Designing a nanobody against a bacterial DUF2945 domain

The target was a bacterial protein containing a DUF2945 domain, and the sequence used may represent just one domain of it.

Target sequence: MPQEFRRGDRVEWNFRGRRVVGKVRKRLTARTEVAGQVVAASKDDPRYLVRSEKTGKETVRRPSGLTKLS

The site combined strands and loops. The strands supplied nonpolar side chains (Phe15, Val34, Val39, Leu49 and Val60) and polar or charged ones (Gln37, Lys57, Glu58, Thr59 and Arg61). The loops added Arg16, Ala35, Gly36 and Arg62.

Starting nanobody: DVQLVESGGGLVQAGGSLRLSCAASGFTFSNYNMYWGRQAPGKGREWVSGISYDGGDTAYASSVKGRFTISRDNAKNTLYLQMNNLKPEDTALYYCVKAPAEILEGGELAIGPPYWGQGTQVTVSS

Co-folded model of the target and the binder:
Amino acid sequence: MPQEFRRGDRVEWNFRGRRVVGKVRKRLTARTEVAGQVVAASKDDPRYLVRSEKTGKETVRRPSGLTKLS
Amino acid sequence: DVQLVESGGGLVQAGGSLRLSCAASGFTFSNYNMYWGRQAPGKGREWVSGISYDGGDTAYASSVKGRFTISRDNAKNTLYLQMNNLKPEDTALYYCVKAPAEILEGGELAIGPPYWGQGTQVTVSS
């Protein structure tokens, strides 16, 4: 069963060998544009816009690449 | 560090052709959409043409469509603009642009700043 996250969830992910902690900004469940790039998300294949707590940098991640923090 | 170095500009008569190149380094070129822009004397910057990271999609401003062809060679980290049937109004500083989003595996993105090259001058005489 794929993991689901909500806006505001505190999460961690690995980016290029670094552990990054941040928050979910948006759950993408439809085809949309992020920074000028189409993200082919759907309800069955969602993507998550997440923002680093330390740097404020944003990435679009698959649910499998995120872990919810308590 | 990101570097974008344009070349191939020069003086050409109306109706002529030029081929611009943009040599890229300091980033994974094949992961980014790329653009050409231009700035004519006394005017703001104008988007000219764009190409997707894999070369599969291209787009053109209406003023250049049918005359200009964007292409890329990901093995050589080089972006190109073939300019045919040049007109005096094409006179401008032409620069390449690295788009902000890095396209990653599995439909993931890394969002960062765009980068611009210094440009190469194209001057079209009548």
């Amino acid at each position: 069963m794929p993991q689901e996250f909500r806006r505001g969830d505190r999460v961690e992910w690995n980016f290029r060998g670094r552990r990054v902690v941040g928050k979910v900004r948006k759950r993408l469940t439809a085809r949309t544009e992020v920074a000028g790039q189409v993200v082919a998300a759907s309800k069955d294949d969602p993507r998550y816009l997440v923002r680093s707590e330390k740097t404020g940098k944003e990435t679009v991640r698959r649910p499998s690449g995120l872990t919810k923090l308590s | 560090d990101v570097q974008l170095v344009e070349s191939g500009g020069g003086l050409v008569q109306a109706g002529g052709s030029l081929r611009l190149s943009c040599a890229a380094s300091g980033f994974t070129f094949s992961n980014y959409n790329m653009y050409w822009g231009r700035q004519a004397p006394g005017k703001g910057r104008e988007w000219v043409s764009g190409i997707s990271y894999d070369g599969g999609d291209t787009a053109y401003a209406s003023s250049v469509k049918g005359r200009f062809t964007i292409s890329r060679d990901n093995a050589k980290n080089t972006l190109y603009l073939q300019m045919n049937n040049l007109k005096p109004e094409d006179t401008a500083l032409y620069y390449c642009v690295k788009a902000p989003a890095e396209i990653l595996e599995g439909g993931e993105l890394a969002i960062g700043p765009p980068y611009w090259g210094q440009g190469t001058q194209v001057t079209v005489s009548s």

Residues are numbered sequentially along each chain, not by an antibody scheme. Every structure and binding outcome here was predicted by computer, and none was measured.

The starting nanobody met the target mainly through CDR3, its third binding loop, where Leu109 and Ile111 formed backbone hydrogen bonds with the target's Val60 and Glu58. Each round changed the best design so far and was compared with it.

Round 1. G107L/E108W/I111N versus the starting design: a large predicted advantage to the starting design. The variant could not be placed reliably on the target. In CDR3, Gly107 had only grazed the target, but Glu108 had formed a salt bridge with target Arg61, and Ile111 had rested against target Val34, Ala35 and Glu58. Tryptophan cannot form a salt bridge, and asparagine is a polar substitute for a nonpolar side chain. Either could have mattered, as could the added bulk at 107.

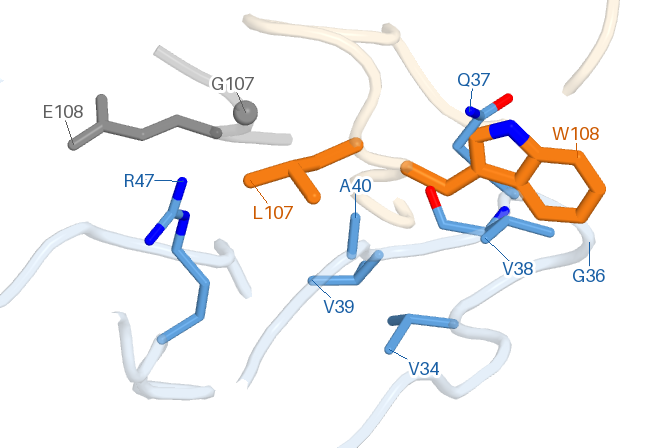
E108W and G107L laid onto the earlier design's pose near target Val34, Gln37, Val39 and Arg47, with old side chains in gray, new ones in orange and target residues in blue. Throughout, dashed lines are the polar contacts of just the one model drawn; some don't hold up in repeat predictions, and the text doesn't count them.

Round 2. The change modeled here was E108D, and it appeared to impair binding. The binder's Glu108 had lain along target Val60, Arg61 and Arg62, pairing with the charge of Arg61 and hydrogen bonding to the backbone of Arg62. Aspartate keeps the charge but is one carbon shorter. Lost reach may have mattered in this version of the loop, although there was no dependable pose to confirm it.

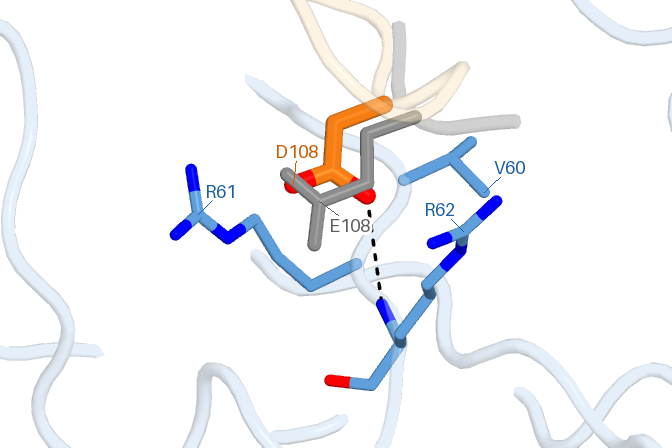
E108D beside target Val60, Arg61 and Arg62.

Round 3. E102P was expected to weaken binding severely. Glu102 in CDR3 had formed a salt bridge with target Arg16, and the variant's position on the target became uncertain. Proline both removes the charge and restricts the backbone, so either effect could have been responsible.

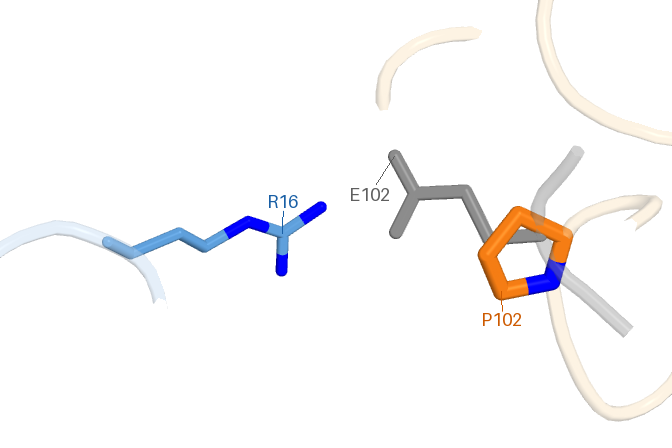
E102P laid onto the earlier design's pose beside target Arg16.

Round 4. Benchmarked against the best design so far, A101V/G107W/A110Y ranked far lower for predicted binding. No reliable pose emerged. Of these CDR3 residues, Ala101 had brushed target Ala35 and Gln37, Gly107 had brushed Arg47 and Val60, and Ala110 had rested on Phe15. All three replacements were larger, which suggested crowding without showing where.

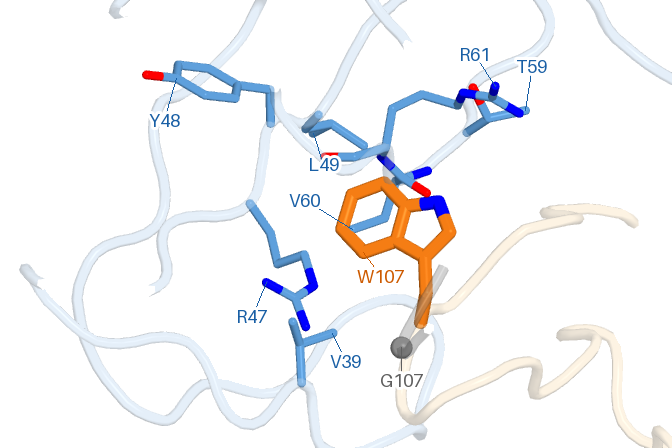
G107W laid onto the earlier design's pose near target Val39, Arg47, Leu49 and Val60.

Round 5. E102P/L109D/A110N versus the best design so far: a wide predicted margin against the variant. Its placement was again uncertain. The binder's Leu109 had nestled among target Val34, Gln37, Val39 and Val60, a largely nonpolar patch where aspartate would probably be costly to bury. Asparagine also put a polar group where Ala110 had met target Phe15. However, E102P had already done badly alone, so the other changes could not be judged.

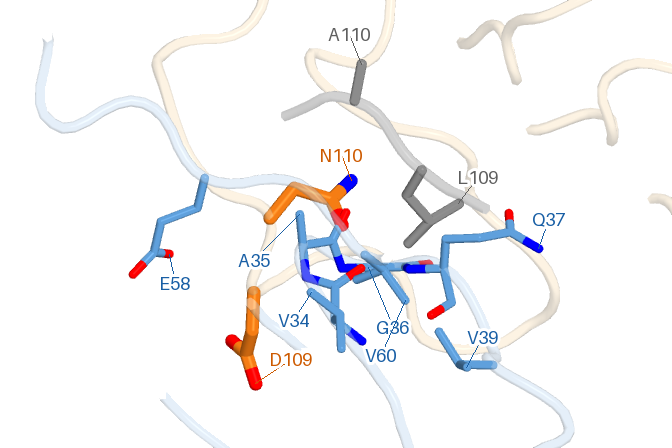
L109D and A110N laid onto the earlier design's pose near target Val34, Gln37, Val39, Glu58 and Val60.

Round 6. With A110M modeled, binding appeared to suffer. The binder's Met110 kept alanine's contact with target Phe15 and reached Lys57 as well, but binder Glu108 stopped packing against target Arg62. The longer side chain may have nudged the loop, gaining one contact at the expense of another.

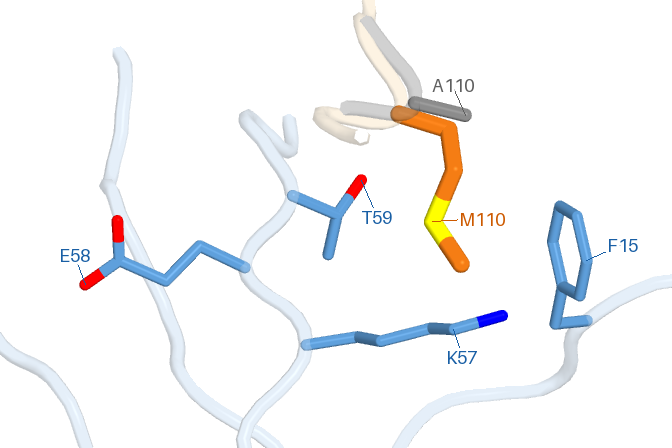
A110M among target Phe15, Lys57, Glu58 and Thr59.

Round 7. A99P/E108D/L109I was expected to weaken binding greatly. The model could not settle on a pose. Ala99, at the start of CDR3, had made no lasting contact with the target, but proline there could have reshaped the loop. Isoleucine branches closer to the backbone than Leu109 did and might have fitted the target's valines less well. Since the unfavorable change from round 2 was also present, the cause remained open.

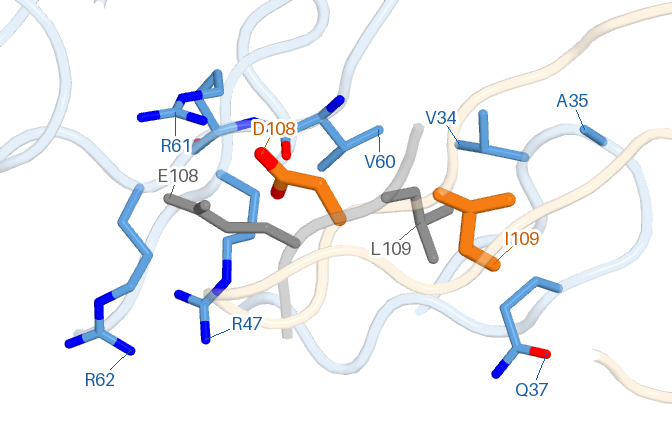
L109I and E108D laid onto the earlier design's pose near target Val34, Gln37, Val60, Arg61 and Arg62.

Round 8. Set against the best design so far, I111F ranked far lower for predicted binding. The binder's Ile111 had packed against target Val34, Ala35 and Glu58 while pairing its backbone with Glu58, and the variant had no trustworthy pose. Phenylalanine is also nonpolar, so this position probably depended on size and shape as well as hydrophobicity.

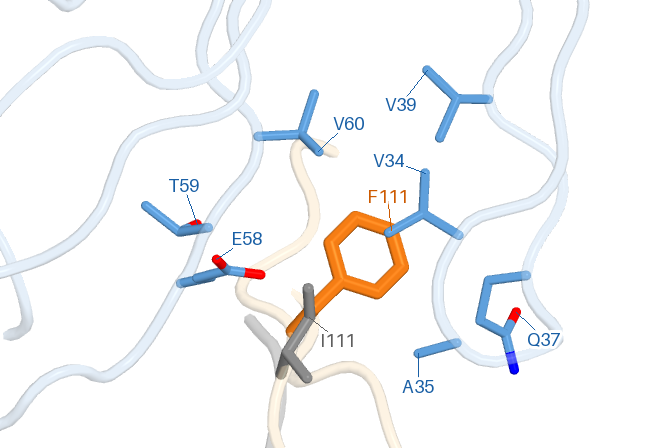
I111F near target Val34, Ala35, Glu58 and Val60.

Round 9. D57S/E108D/L109F versus the best design so far: the predicted advantage went to the variant. The binder's Phe109 kept leucine's contacts with target Val34, Gln37, Val39 and Val60, including the backbone bond to Val60, and its ring may have filled the patch more fully. Asp108 packed less widely than glutamate but formed salt bridges with both target Arg61 and Arg62. Binder Leu104 also gained contact with target Phe15. Position 57, in CDR2, had no steady target contact before or after. No single change could be credited, and all three were carried forward.

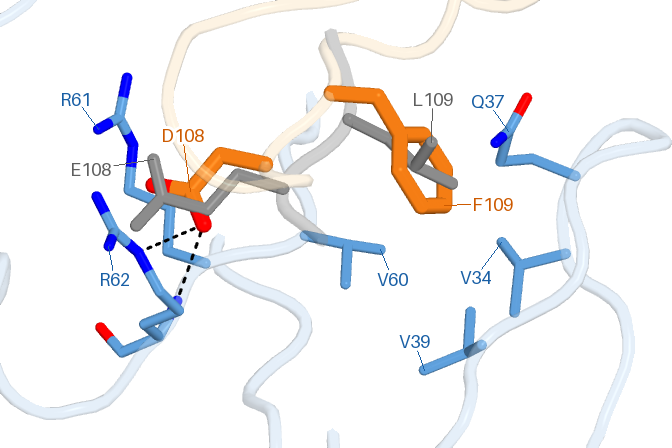
L109F and E108D beside target Val34, Gln37, Val39, Val60, Arg61 and Arg62.

Round 10. This round modeled A99G, which appeared to enhance binding greatly. Neither residue at this CDR3 position held a steady contact with the target, and binder Ile111 even lost its packing against target Val34, so the contacts did not explain the gain. Glycine permits backbone angles that alanine disfavors and may have let the loop settle more comfortably. Gly99 was carried forward.

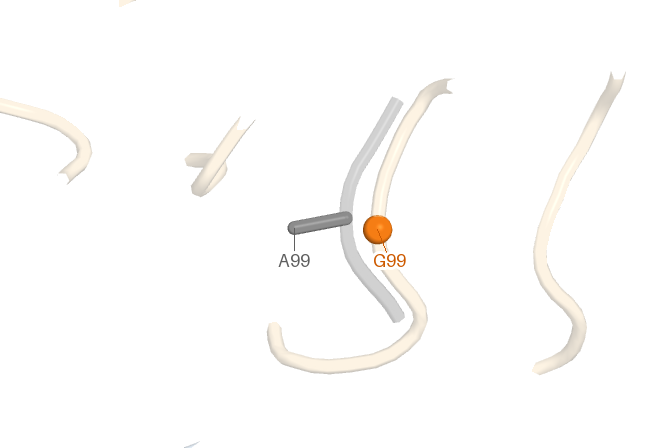
A99G, with no target residue close enough to be drawn.

Round 11. A110W was expected to weaken binding sharply. In the best design so far, binder Ala110 now only skimmed target Lys57, Glu58 and Thr59. Tryptophan packed against Phe15, Lys57 and Thr59, and binder Phe109 gained a backbone hydrogen bond to target Thr59. As with methionine, extra contacts came with a poorer prediction, perhaps because bulk here displaced the surrounding loop.

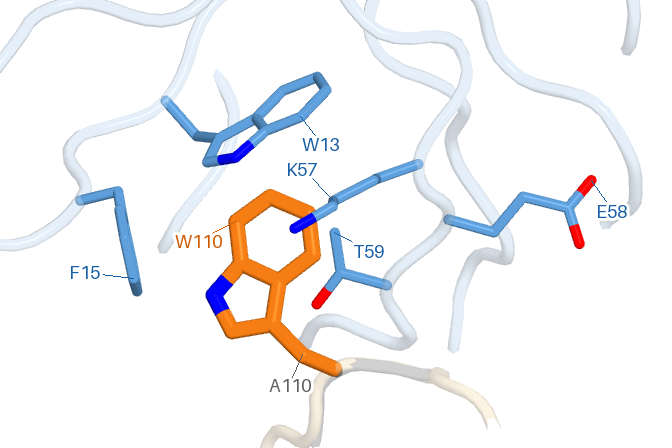
A110W among target Trp13, Phe15, Lys57, Glu58 and Thr59.

Round 12. Compared with the best design so far, P100V/D108Y/A110T ranked much lower for predicted binding. The variant could not be positioned with confidence. In CDR3, Pro100 had rested on target Ala35, and Asp108 had paired with target Arg61 and Arg62. Valine removed proline's backbone constraint, tyrosine removed the charge, and threonine enlarged position 110. Each was a plausible contributor.

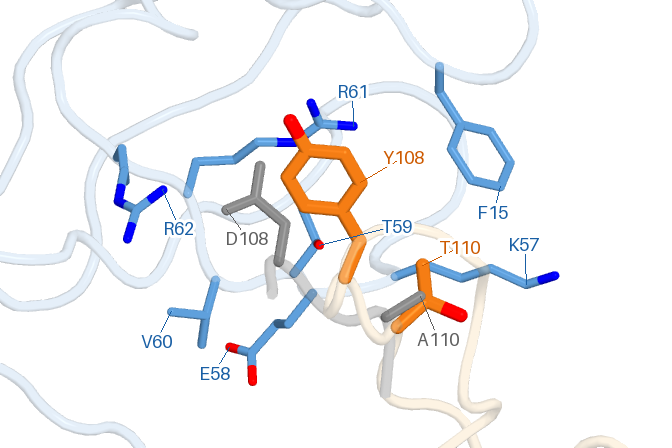
D108Y and A110T near target Phe15, Lys57, Thr59, Arg61 and Arg62.

Round 13. D108E versus the best design so far: roughly a tie in predicted binding. The binder's glutamate kept the salt bridge to target Arg61 and the hydrogen bond to the Arg62 backbone, trading the Arg62 salt bridge for packing. Either acid suited this loop, unlike in round 2, so the preferred length evidently depended on the rest of the binder. Asp108 stayed.

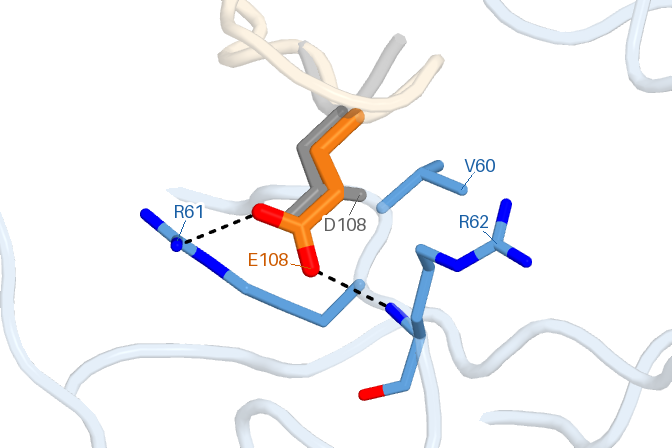
D108E beside target Val60, Arg61 and Arg62.

Round 14. The combination modeled was S57D/D108E/F109L, and it appeared to impair binding severely. It undid round 9 while keeping Gly99. The binder's Leu109 touched the same target residues as phenylalanine, Glu108 traded the salt bridge with target Arg62 for wider packing, and Leu104 lost target Phe15. Because D108E alone had been neutral, suspicion fell on positions 57 and 109. Position 109 was likelier, as 57 still had no steady contact, but the two were not separated.

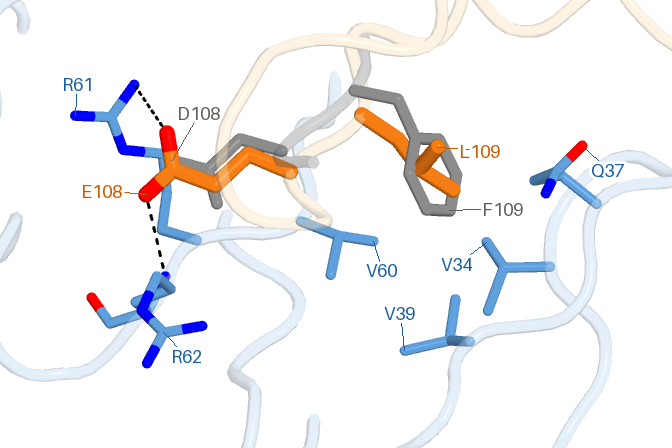
F109L and D108E beside target Val34, Gln37, Val39, Val60, Arg61 and Arg62.

Round 15. G106T was expected to weaken binding. Gly106 in CDR3 made only glancing contact with target Arg62 by this stage, and threonine did the same, so the contacts offered no explanation. A branched side chain may have hindered a bend that glycine allowed.

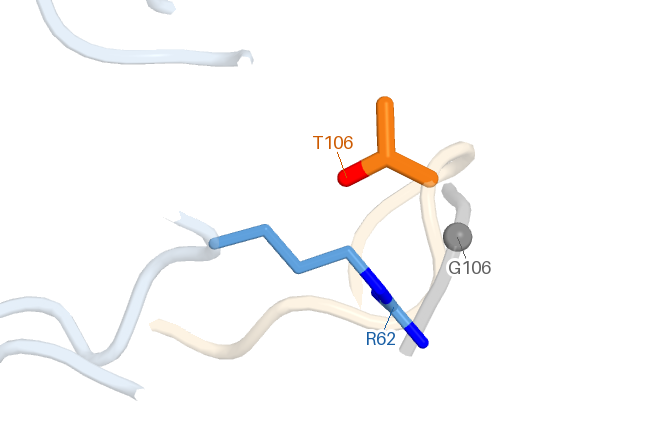
G106T beside target Arg62.

Round 16. Benchmarked against the best design so far, N33D ranked lower for predicted binding. Asn33 in CDR1 had hydrogen bonded to target Gln37, whereas aspartate scarcely reached it, although binder Ala101 gained packing there. Aspartate is similar in size but lacks asparagine's hydrogen bond donor and adds a charge, so a neutral amide seemed the better partner for glutamine.

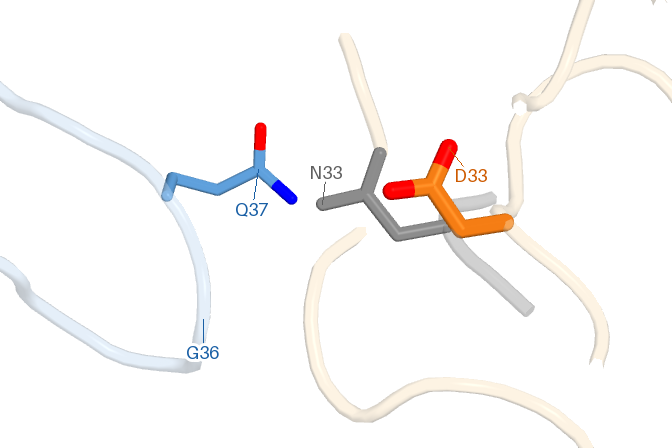
N33D beside target Gly36 and Gln37.

Round 17. A101P/G106L/F109E versus the best design so far: a large predicted advantage to the existing design. The variant had no reliable pose. Binder Ala101 and Gly106 had touched the target only lightly, but both replacements would restrict the loop. Glutamate also put a charge where Phe109 had covered the target's valines. That was a likely problem, though it was not tested alone.

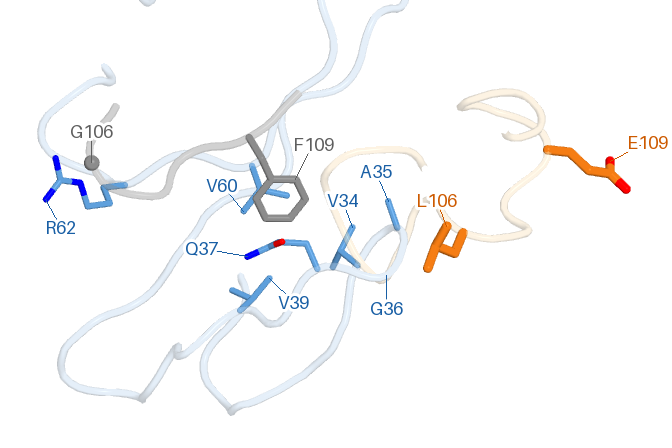
F109E and G106L laid onto the earlier design's pose near target Val34, Gln37, Val39, Val60 and Arg62.

The best design overall was the one from round 10, carrying D57S/A99G/E108D/L109F. It had a confidently modeled interface and was predicted to bind far better than the starting nanobody.

Final nanobody: DVQLVESGGGLVQAGGSLRLSCAASGFTFSNYNMYWGRQAPGKGREWVSGISYDGGSTAYASSVKGRFTISRDNAKNTLYLQMNNLKPEDTALYYCVKGPAEILEGGDFAIGPPYWGQGTQVTVSS

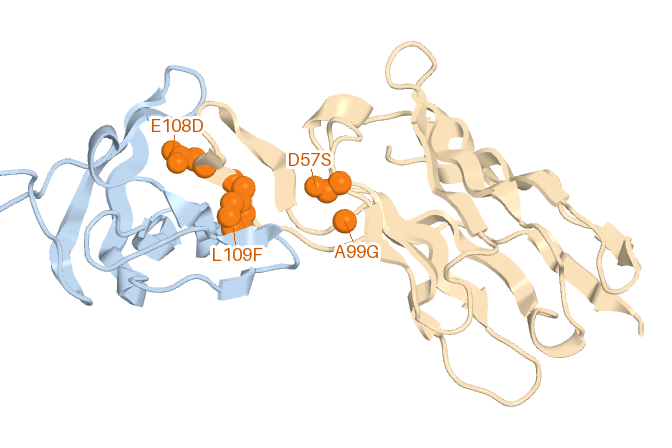
The whole final complex, with the target in pale blue, the binder in pale orange and the side chains that differ from the start as orange spheres.

The predictions favored a CDR3 that paired its backbone with target Val60 and Glu58 through positions 109 and 111. They favored a large nonpolar residue at 109 over the target's valines, with phenylalanine in the best combination, and isoleucine at 111. Acidic residues suited the target's arginines: Glu102 for Arg16, and aspartate or glutamate at 108 for Arg61 and Arg62. Asn33 supplied a neutral hydrogen bond to target Gln37, while Pro100, Ile103 and Leu104 packed on target Ala35, Gln37 and Phe15, respectively.

The predictions also favored small residues at Gly99, Gly106 and Ala110, despite their little or no contact with the target. They argued against bulk at 110, phenylalanine at 111, proline at 102, threonine at 106 and aspartate at 33. Charge at 109, loss of the acid at 108 and large residues at 107 also looked unfavorable, although these were seen only alongside other changes.